Reshaping an antibody interface with an SRPBCC family protein

The target was an SRPBCC family protein from a Chloroflexota bacterium, and the binder was an antibody Fv. Nothing was measured experimentally: all structures and binding effects were computed predictions.

Target sequence: MTKTKFDHITVQNDIHIHASPKSALATLSSPREYPLFLPSQISDFFPSGDGFSCKLSLPLLTETFSLTRTASDNFPVQYTATDQSRLRTLSWELTPESEREIHVRLVITIKKPRGILKTILEPLVLPVHLTQMARDTLWGLKQLLEN

Starting design: VH: QVQLTESGPGLVAPSQSLSITCTVSGFPLKLYAMHWVRQPPGKGLEWLVVILSNGDKTYNSALKSRLSISKDNSKSQVFLKMNSLQTDDTAMYYCARMDDPDYWGQGTTLTVSS VL: DIELTQSPATLSVTPGDSVSLSCRASQSIKLVLHWYQQKSHESPRLLIKYASKLMSGIPSRFSGSGSGTDFTLSINSVETEDFGMYFCQQAYYEQLTFGGGTKLEIK

Folding the sequences together gives this model.
Amino acid sequence: MTKTKFDHITVQNDIHIHASPKSALATLSSPREYPLFLPSQISDFFPSGDGFSCKLSLPLLTETFSLTRTASDNFPVQYTATDQSRLRTLSWELTPESEREIHVRLVITIKKPRGILKTILEPLVLPVHLTQMARDTLWGLKQLLEN
Amino acid sequence: QVQLTESGPGLVAPSQSLSITCTVSGFPLKLYAMHWVRQPPGKGLEWLVVILSNGDKTYNSALKSRLSISKDNSKSQVFLKMNSLQTDDTAMYYCARMDDPDYWGQGTTLTVSS
Amino acid sequence: DIELTQSPATLSVTPGDSVSLSCRASQSIKLVLHWYQQKSHESPRLLIKYASKLMSGIPSRFSGSGSGTDFTLSINSVETEDFGMYFCQQAYYEQLTFGGGTKLEIK
Repeated sequence: MTKTKFDHITVQNDIHIHASPKSALATLSSPREYPLFLPSQISDFFPSGDGFSCKLSLPLLTETFSLTRTASDNFPVQYTATDQSRLRTLSWELTPESEREIHVRLVITIKKPRGILKTILEPLVLPVHLTQMARDTLWGLKQLLEN
Repeated sequence: QVQLTESGPGLVAPSQSLSITCTVSGFPLKLYAMHWVRQPPGKGLEWLVVILSNGDKTYNSALKSRLSISKDNSKSQVFLKMNSLQTDDTAMYYCARMDDPDYWGQGTTLTVSS
Repeated sequence: DIELTQSPATLSVTPGDSVSLSCRASQSIKLVLHWYQQKSHESPRLLIKYASKLMSGIPSRFSGSGSGTDFTLSINSVETEDFGMYFCQQAYYEQLTFGGGTKLEIK
């Protein structure tokens, strides 16, 4: 029985941060810290257990989502959806460059739309906005960890 | 224009149940978390409950056995129920959208007296 | 649950004075501390989020500082419209809690 593996859109961005791997892990593993660095496209934050919920506001994609942390005491740090939202996973990868220099990669997966019209329109618009959201998220994290 | 309006019974006897409705306008209720907060006369604010946009709920643990919250997105209404009322449940009851910007109703007074 | 202790309970001041209001958390809430103003017979209004972020439309004489367990709301040159109650609120934990409040009143 064959399952389709390509029903998702993957968005990733990277940033260099002047911070320790330990401080990055502590921040990204703690759902309660996310409102300190999440960008304006992600609002209405509420922490819940080992996860959180928010509202995502992008052109052609406005929804609420709920995530929970997958068990991990080290990188990669991963959150997975607990609801039926299109946002499925949020994952963090880290490469230490020195004691105070890290390279952080954010990977987000989102279900493809249903319906013919959205399937045509979204590839023209949504990737730019998803990329900008991921970039803004990484910038917020950089500002939080370097101050 | 965002508006929140609470409506409730005003005066109730002890041991009865409270039902308060928050009617919202100017935003789609299905996309926001909604909170209830109360304030006894001359006292501070006490958070009661949140209902998230997806319908998930978290209750103040001290009051959880007596509280329930629900909503009707199509009517733009949030409902608070509280059972087994006591005189110390006398307070102003607010519904609120506690995001940036925040929006609060004007509140509705509940008096529990025999 | 997180207890927020506000002090003093009451501040009596003359317009033009500068004041500081304290909020202390029973354990660390990082920066996730919000300040609300409530004037007489009005609903609360958000002044500051995340310890120091001033909300749009709030006068710049208001400022916030602190982290961890100790937080301060400062009002530089109090105006007559500033009298009322001030509450801190933590949103770091899912059991949201408010402080007991500080009353700012005219001397």

The prefixes H: and L: mark the binder's heavy and light chains, and unprefixed residues belong to the target. Numbering runs sequentially along each chain.

In the starting model, the heavy chain lay against the target's strands. H:Val50, H:Leu52 and H:Thr58 gathered around Phe46, joined by L:Glu94 and L:Leu96. H:Tyr32, H:Ser53 and H:Asn54 formed hydrogen bonds to Lys55, Thr64 and Ser66 respectively, while H:Ala33 and H:Asp99 met the loop residue Asp44. The light chain covered a helical patch comprising Arg32, Glu33, Pro35 and Leu36. Each variant was built from, and compared with, the best design so far, called the incumbent.

1. H:Leu31Pro in CDR-H1, together with L:Leu96Phe in CDR-L3, was predicted to weaken binding. H:Leu31 had only grazed Lys55, Thr62 and Thr64, whereas the proline made a backbone hydrogen bond to Thr64. L:Phe96 rested on Phe46 as the leucine had, and L:Glu94 gained contact with Ser48. These contacts did not explain the setback, and the starting design remained the incumbent.

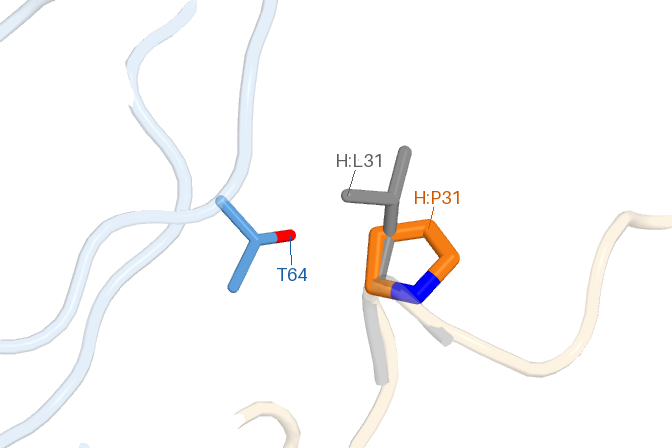
H:Leu31Pro near Thr64, with the old binder overlaid on the new pose, the old side chain in gray, the new one in orange and target residues in blue. These views use one predicted model apiece and draw its polar contacts as dashes; the description keeps to bonds found in a majority of the models.

2. L:Tyr93Ser in CDR-L3 was predicted to be beneficial. The tyrosine had leaned on Arg32, while the serine only brushed Arg32 and Pro47. The ring's contact was apparently dispensable, although the contacts did not reveal why losing it helped. This variant became the incumbent.

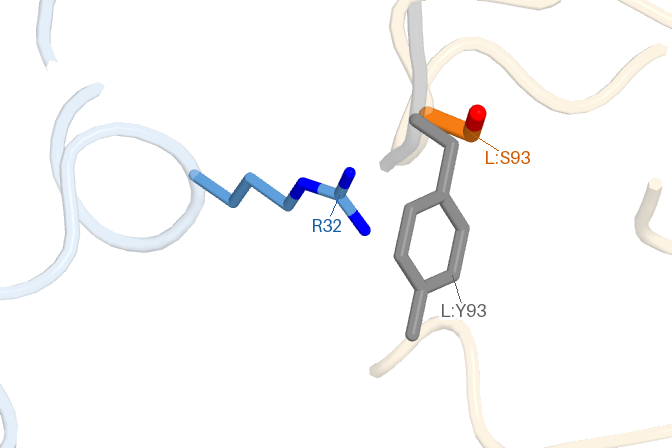
L:Tyr93Ser beside target Arg32.

3. H:Asp100Asn in CDR-H3 was predicted to diminish binding sharply. Neither side chain held a lasting contact with the target. Elsewhere, H:Asn54 lost its packing against Asp83 and L:Lys30 gained packing against Glu33. The aspartate's charge may have supported the antibody's own loop structure, but the interface offered no clear explanation. H:Asp100 stayed.

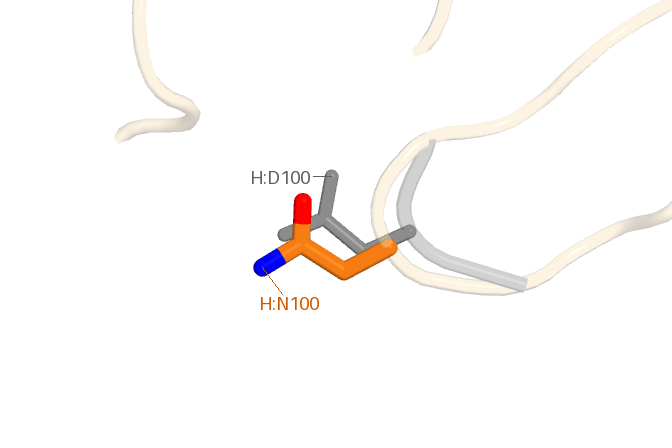
H:Asp100Asn, with no target residue close enough to be drawn.

4. Combining H:Leu52Ile in CDR-H2 with L:Tyr92Leu in CDR-L3 was predicted to be strongly deleterious. In the incumbent, H:Leu52 sat against Phe46 and L:Tyr92 against Arg32. The variant could not be placed on the target with confidence, so its contacts could not be read. Either change might have been responsible, and both were dropped.

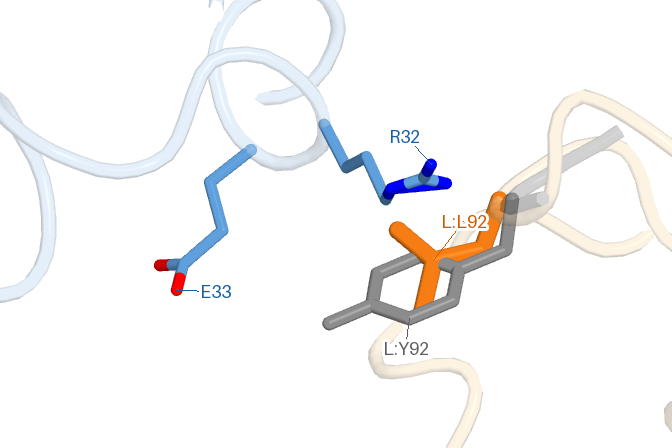
L:Tyr92Leu with target Arg32 and Glu33.

5. H:Thr58Phe in CDR-H2 was predicted to strengthen binding. Threonine had touched Phe46, and phenylalanine kept that contact while extending to Ser48. The larger, aromatic side chain probably covered this part of the strand more fully, outweighing the loss of packing between H:Asn54 and Asp83. The change was carried forward.

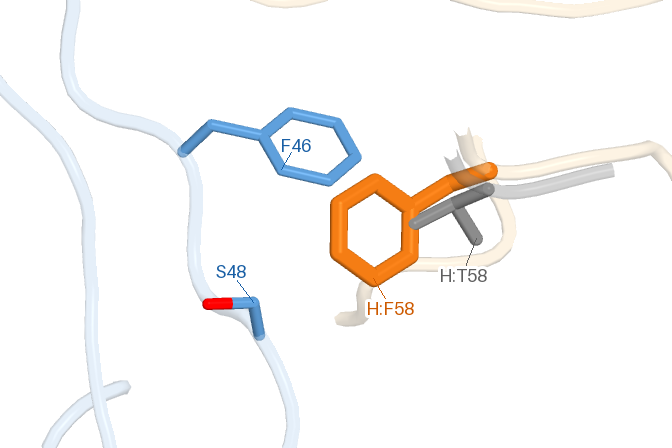
H:Thr58Phe with target Phe46 and Ser48.

6. With H:Leu52Phe, binding was predicted to weaken greatly. Leucine had fitted against Phe46, but the variant yielded no reliable bound arrangement. A rigid ring may have been too bulky for that space, which suggested that neighbors of the same target residue can differ in how much room they have. The incumbent stood.

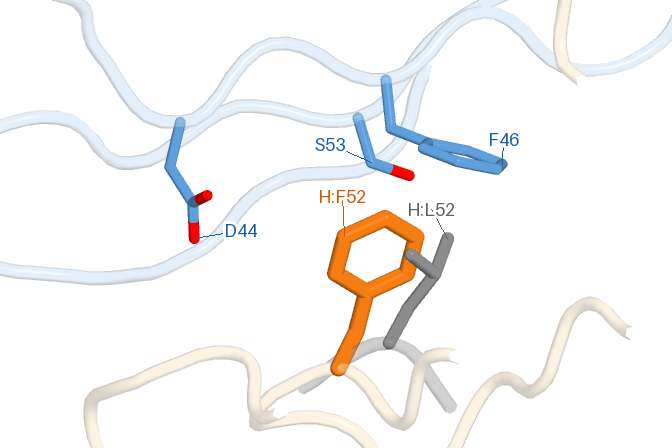
H:Leu52Phe with target Asp44, Phe46 and Ser53.

7. H:Ser53Ala in CDR-H2 was predicted to boost binding. Alanine gave up the serine's hydrogen bond to Thr64 but still nestled against that residue, and H:Leu31 gained contact with Glu63. An interface hydroxyl must give up bonds to water, so its bond to the target may have brought little net benefit. The alanine joined the incumbent.

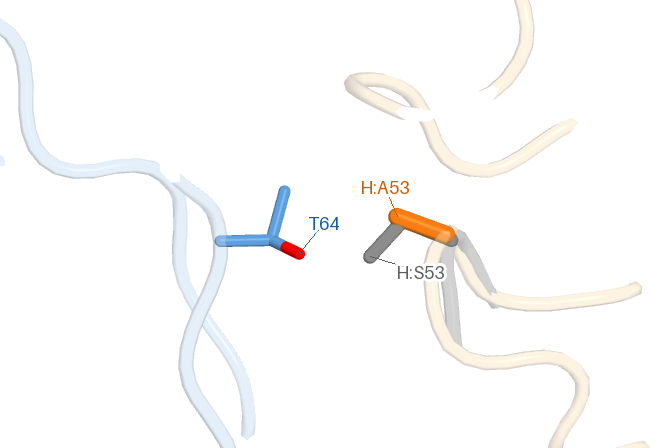
H:Ser53Ala beside target Thr64.

8. The pair H:Ala53Leu and L:Ser93Thr was predicted to diminish binding substantially. The leucine reached Lys55 as well as Thr64, while L:Thr93 skimmed Arg32 and Pro47 just as serine had. Meanwhile CDR-H1 lost the packing of H:Leu31 on Glu63 and of H:Tyr32 on Lys55, along with the backbone hydrogen bond between H:Ala33 and Asp44. The leucine may have crowded that loop away, though its effect was not isolated. Neither change was kept.

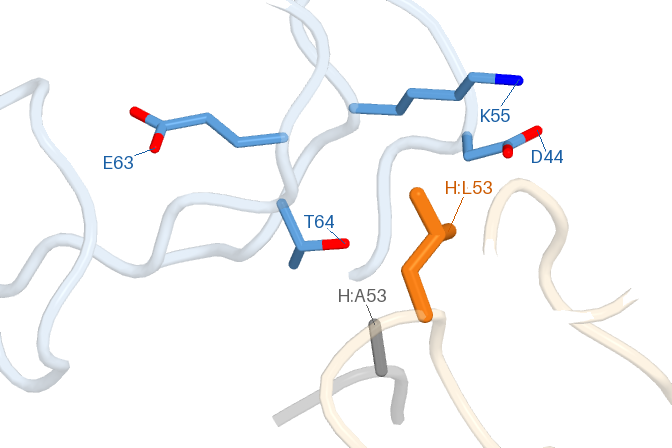
H:Ala53Leu among target Asp44, Lys55, Glu63 and Thr64.

9. H:Asp99Ser in CDR-H3, with L:Val32Ile in CDR-L1, was predicted to be beneficial. H:Asp99 had packed against Asp44 and hydrogen-bonded to its backbone, but this put two negative charges close together. Serine removed that pairing and made only glancing contact. L:Val32 had by now only brushed Pro35 and Leu36, whereas the longer isoleucine settled on Leu36. H:Tyr32 also gained a hydrogen bond to Lys55, while H:Ala33 lost its backbone bond to Asp44. Reduced repulsion, better hydrophobic packing or both could have helped, and both changes were adopted.

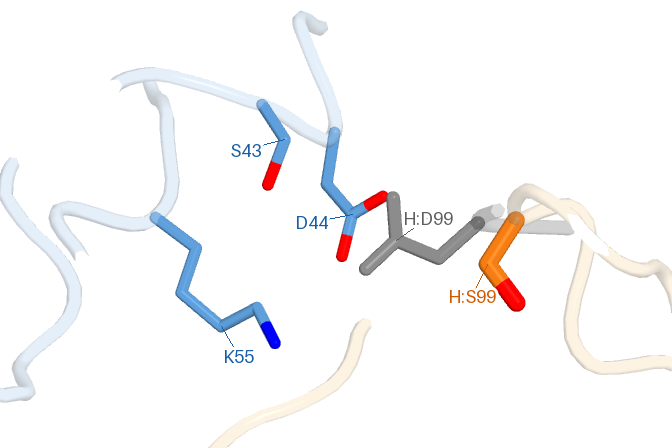
H:Asp99Ser with target Ser43, Asp44 and Lys55.

10. L:Tyr92Asn was predicted to weaken binding. The tyrosine's packing against Arg32 gave way to a backbone hydrogen bond with that residue, and L:Lys30 gained packing against Glu33. An aromatic ring offers arginine a broad surface that a short amide probably could not replace. The tyrosine was retained.

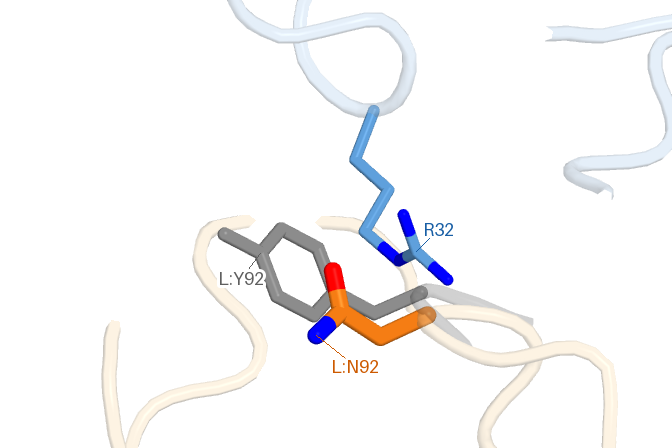
L:Tyr92Asn next to target Arg32.

11. Together, H:Tyr32Asp in CDR-H1 and L:Tyr92Thr were predicted to be deleterious. H:Tyr32 had both packed against Lys55 and hydrogen-bonded to it. The aspartate formed a salt bridge there instead, but also brought a negative charge near Asp44. L:Thr92 traded packing on Arg32 for a backbone hydrogen bond, and L:Lys30 again gained packing against Glu33. Repulsion or the loss of either ring could have been the cause, and the variant was discarded.

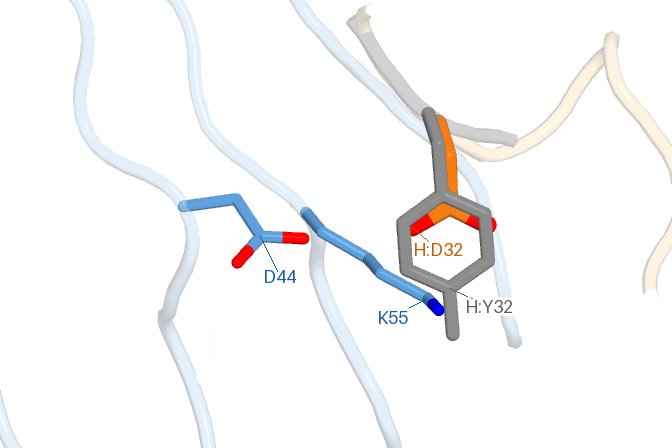
H:Tyr32Asp with target Asp44 and Lys55.

12. H:Tyr32His was predicted to be neutral. Histidine still lay against Lys55, although without the hydrogen bond, and L:Ile32 picked up contact with Pro35. This suggested that a ring against the lysine mattered more than the tyrosine's hydroxyl. The incumbent was unchanged.

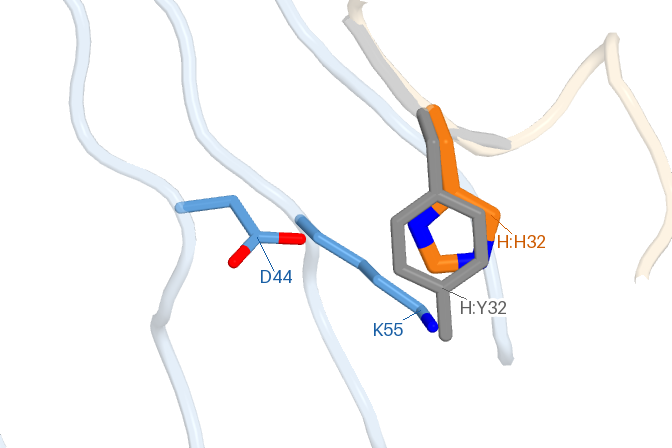
H:Tyr32His with target Asp44 and Lys55.

13. L:Ala91Ser and L:Ser93Tyr, both in CDR-L3, were predicted to leave binding about the same. L:Ser91 grazed Pro47 as the alanine had. The restored tyrosine again leaned on Arg32, while L:Glu94 lost its hydrogen bond to the Gly49 backbone. The earlier advantage of L:Ser93 may therefore have depended on its surroundings, or been masked here by the second change. Neither was carried forward.

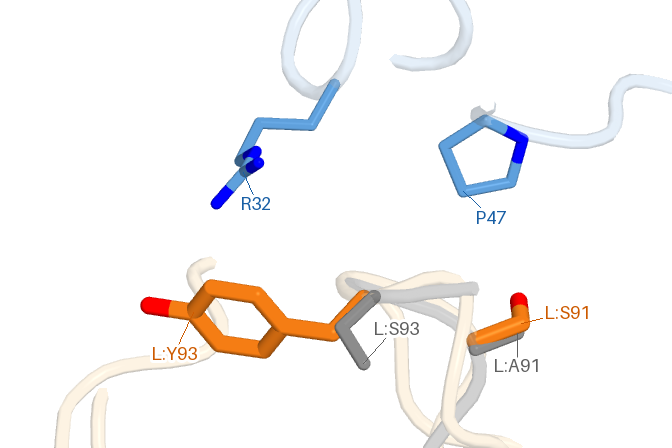
L:Ser93Tyr and L:Ala91Ser with target Arg32 and Pro47.

14. H:Leu31Ile with H:Leu52Ala was predicted to weaken binding severely. H:Ile31 touched Thr64 in place of Glu63, and H:Ala52 made no sustained contact where leucine had met Phe46. L:Glu94 also lost its packing on Phe46, and H:Asn54 lost a hydrogen bond to Asp83. Thinner coverage of Phe46 was a plausible cause, though this pair alone could not establish it. The incumbent stayed.

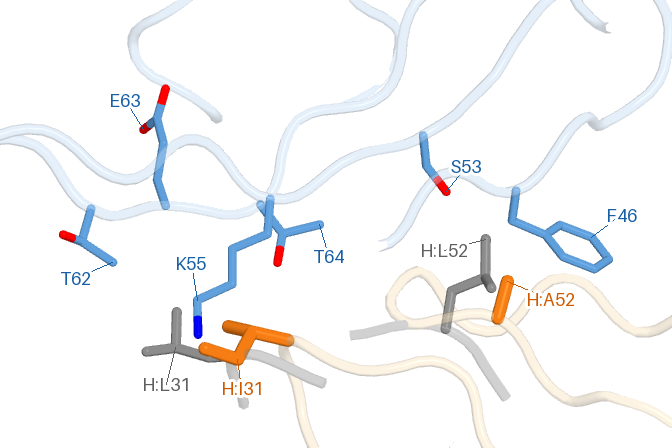
H:Leu31Ile and H:Leu52Ala with target Phe46, Ser53, Lys55, Thr62, Glu63 and Thr64.

15. H:Leu52Ala alone was predicted to be strongly deleterious. The contact with Phe46 vanished again, as did the bond from H:Asn54 to Asp83, and new contact between L:Lys30 and Leu36 did not compensate. This change was thus enough to produce a large predicted loss. With alanine apparently too short and phenylalanine perhaps too bulky, the site seemed to need a closely fitting side chain. Leucine was kept.

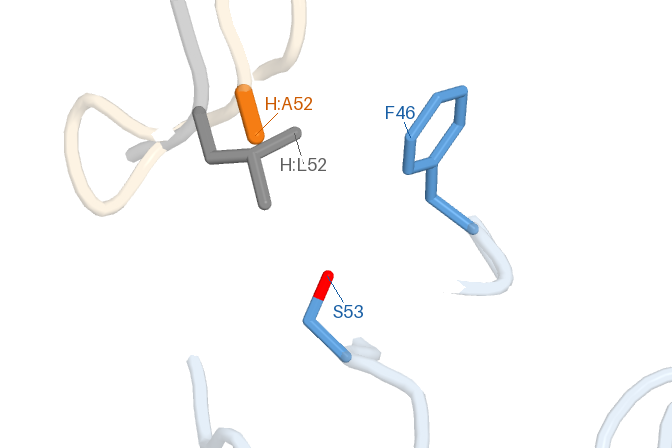
H:Leu52Ala with target Phe46 and Ser53.

16. For L:Glu94Asp in CDR-L3, the predicted effect was neutral. The shorter acid kept its contact with Phe46 but lost the hydrogen bond to the Gly49 backbone, while L:Ile32 gained contact with Pro35. That bond seemed to contribute little, and the incumbent was retained.

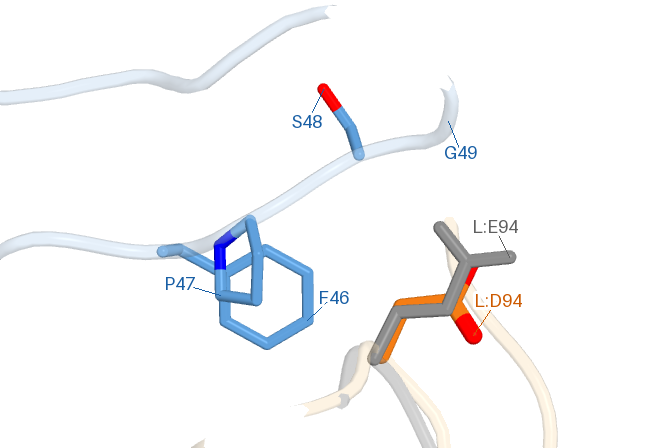
L:Glu94Asp with target Phe46, Pro47, Ser48 and Gly49.

The best design overall carried H:Ser53Ala, H:Thr58Phe, H:Asp99Ser, L:Val32Ile and L:Tyr93Ser. It was predicted to bind far better than the starting design, with a confidently modelled interface.

Final design: VH: QVQLTESGPGLVAPSQSLSITCTVSGFPLKLYAMHWVRQPPGKGLEWLVVILANGDKFYNSALKSRLSISKDNSKSQVFLKMNSLQTDDTAMYYCARMSDPDYWGQGTTLTVSS VL: DIELTQSPATLSVTPGDSVSLSCRASQSIKLILHWYQQKSHESPRLLIKYASKLMSGIPSRFSGSGSGTDFTLSINSVETEDFGMYFCQQAYSEQLTFGGGTKLEIK

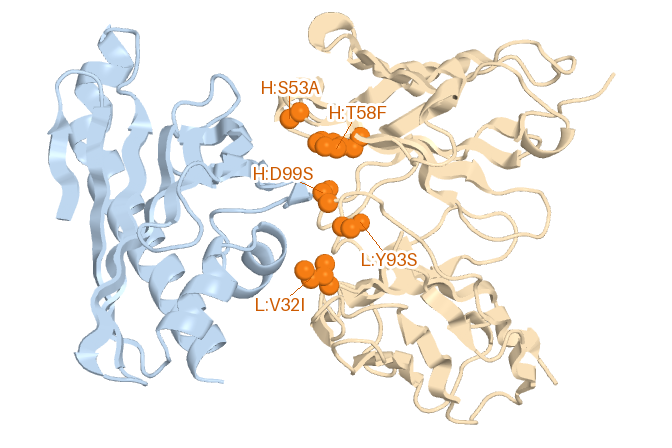
The final complex, with the target in pale blue, the binder in pale orange and side chains that differ from the start as orange spheres.

The predictions favored a close hydrophobic fit around target Phe46, with H:Leu52 preserved and H:Phe58 extending to Ser48, supported by H:Val50 and L:Leu96. They also favored a small H:Ala53 against Thr64, a tyrosine or histidine ring at H:32 against Lys55, and L:Tyr92 against Arg32. Neutral H:Ser99 near Asp44 and L:Ile32 on Leu36 were favored as a pair. H:Asn54 kept hydrogen bonds to Ser66 and Asp83, and L:Lys30 a salt bridge to Glu33, although neither position was varied. L:93 did not need a large side chain, and L:94 accepted either acid.

The predictions argued against replacing H:Leu52, exchanging L:Tyr92 for a small polar residue, or neutralizing H:Asp100 despite its lack of steady target contact. More tentatively, since the evidence came from paired changes, they disfavored bulk at H:53 and negative charge near Asp44.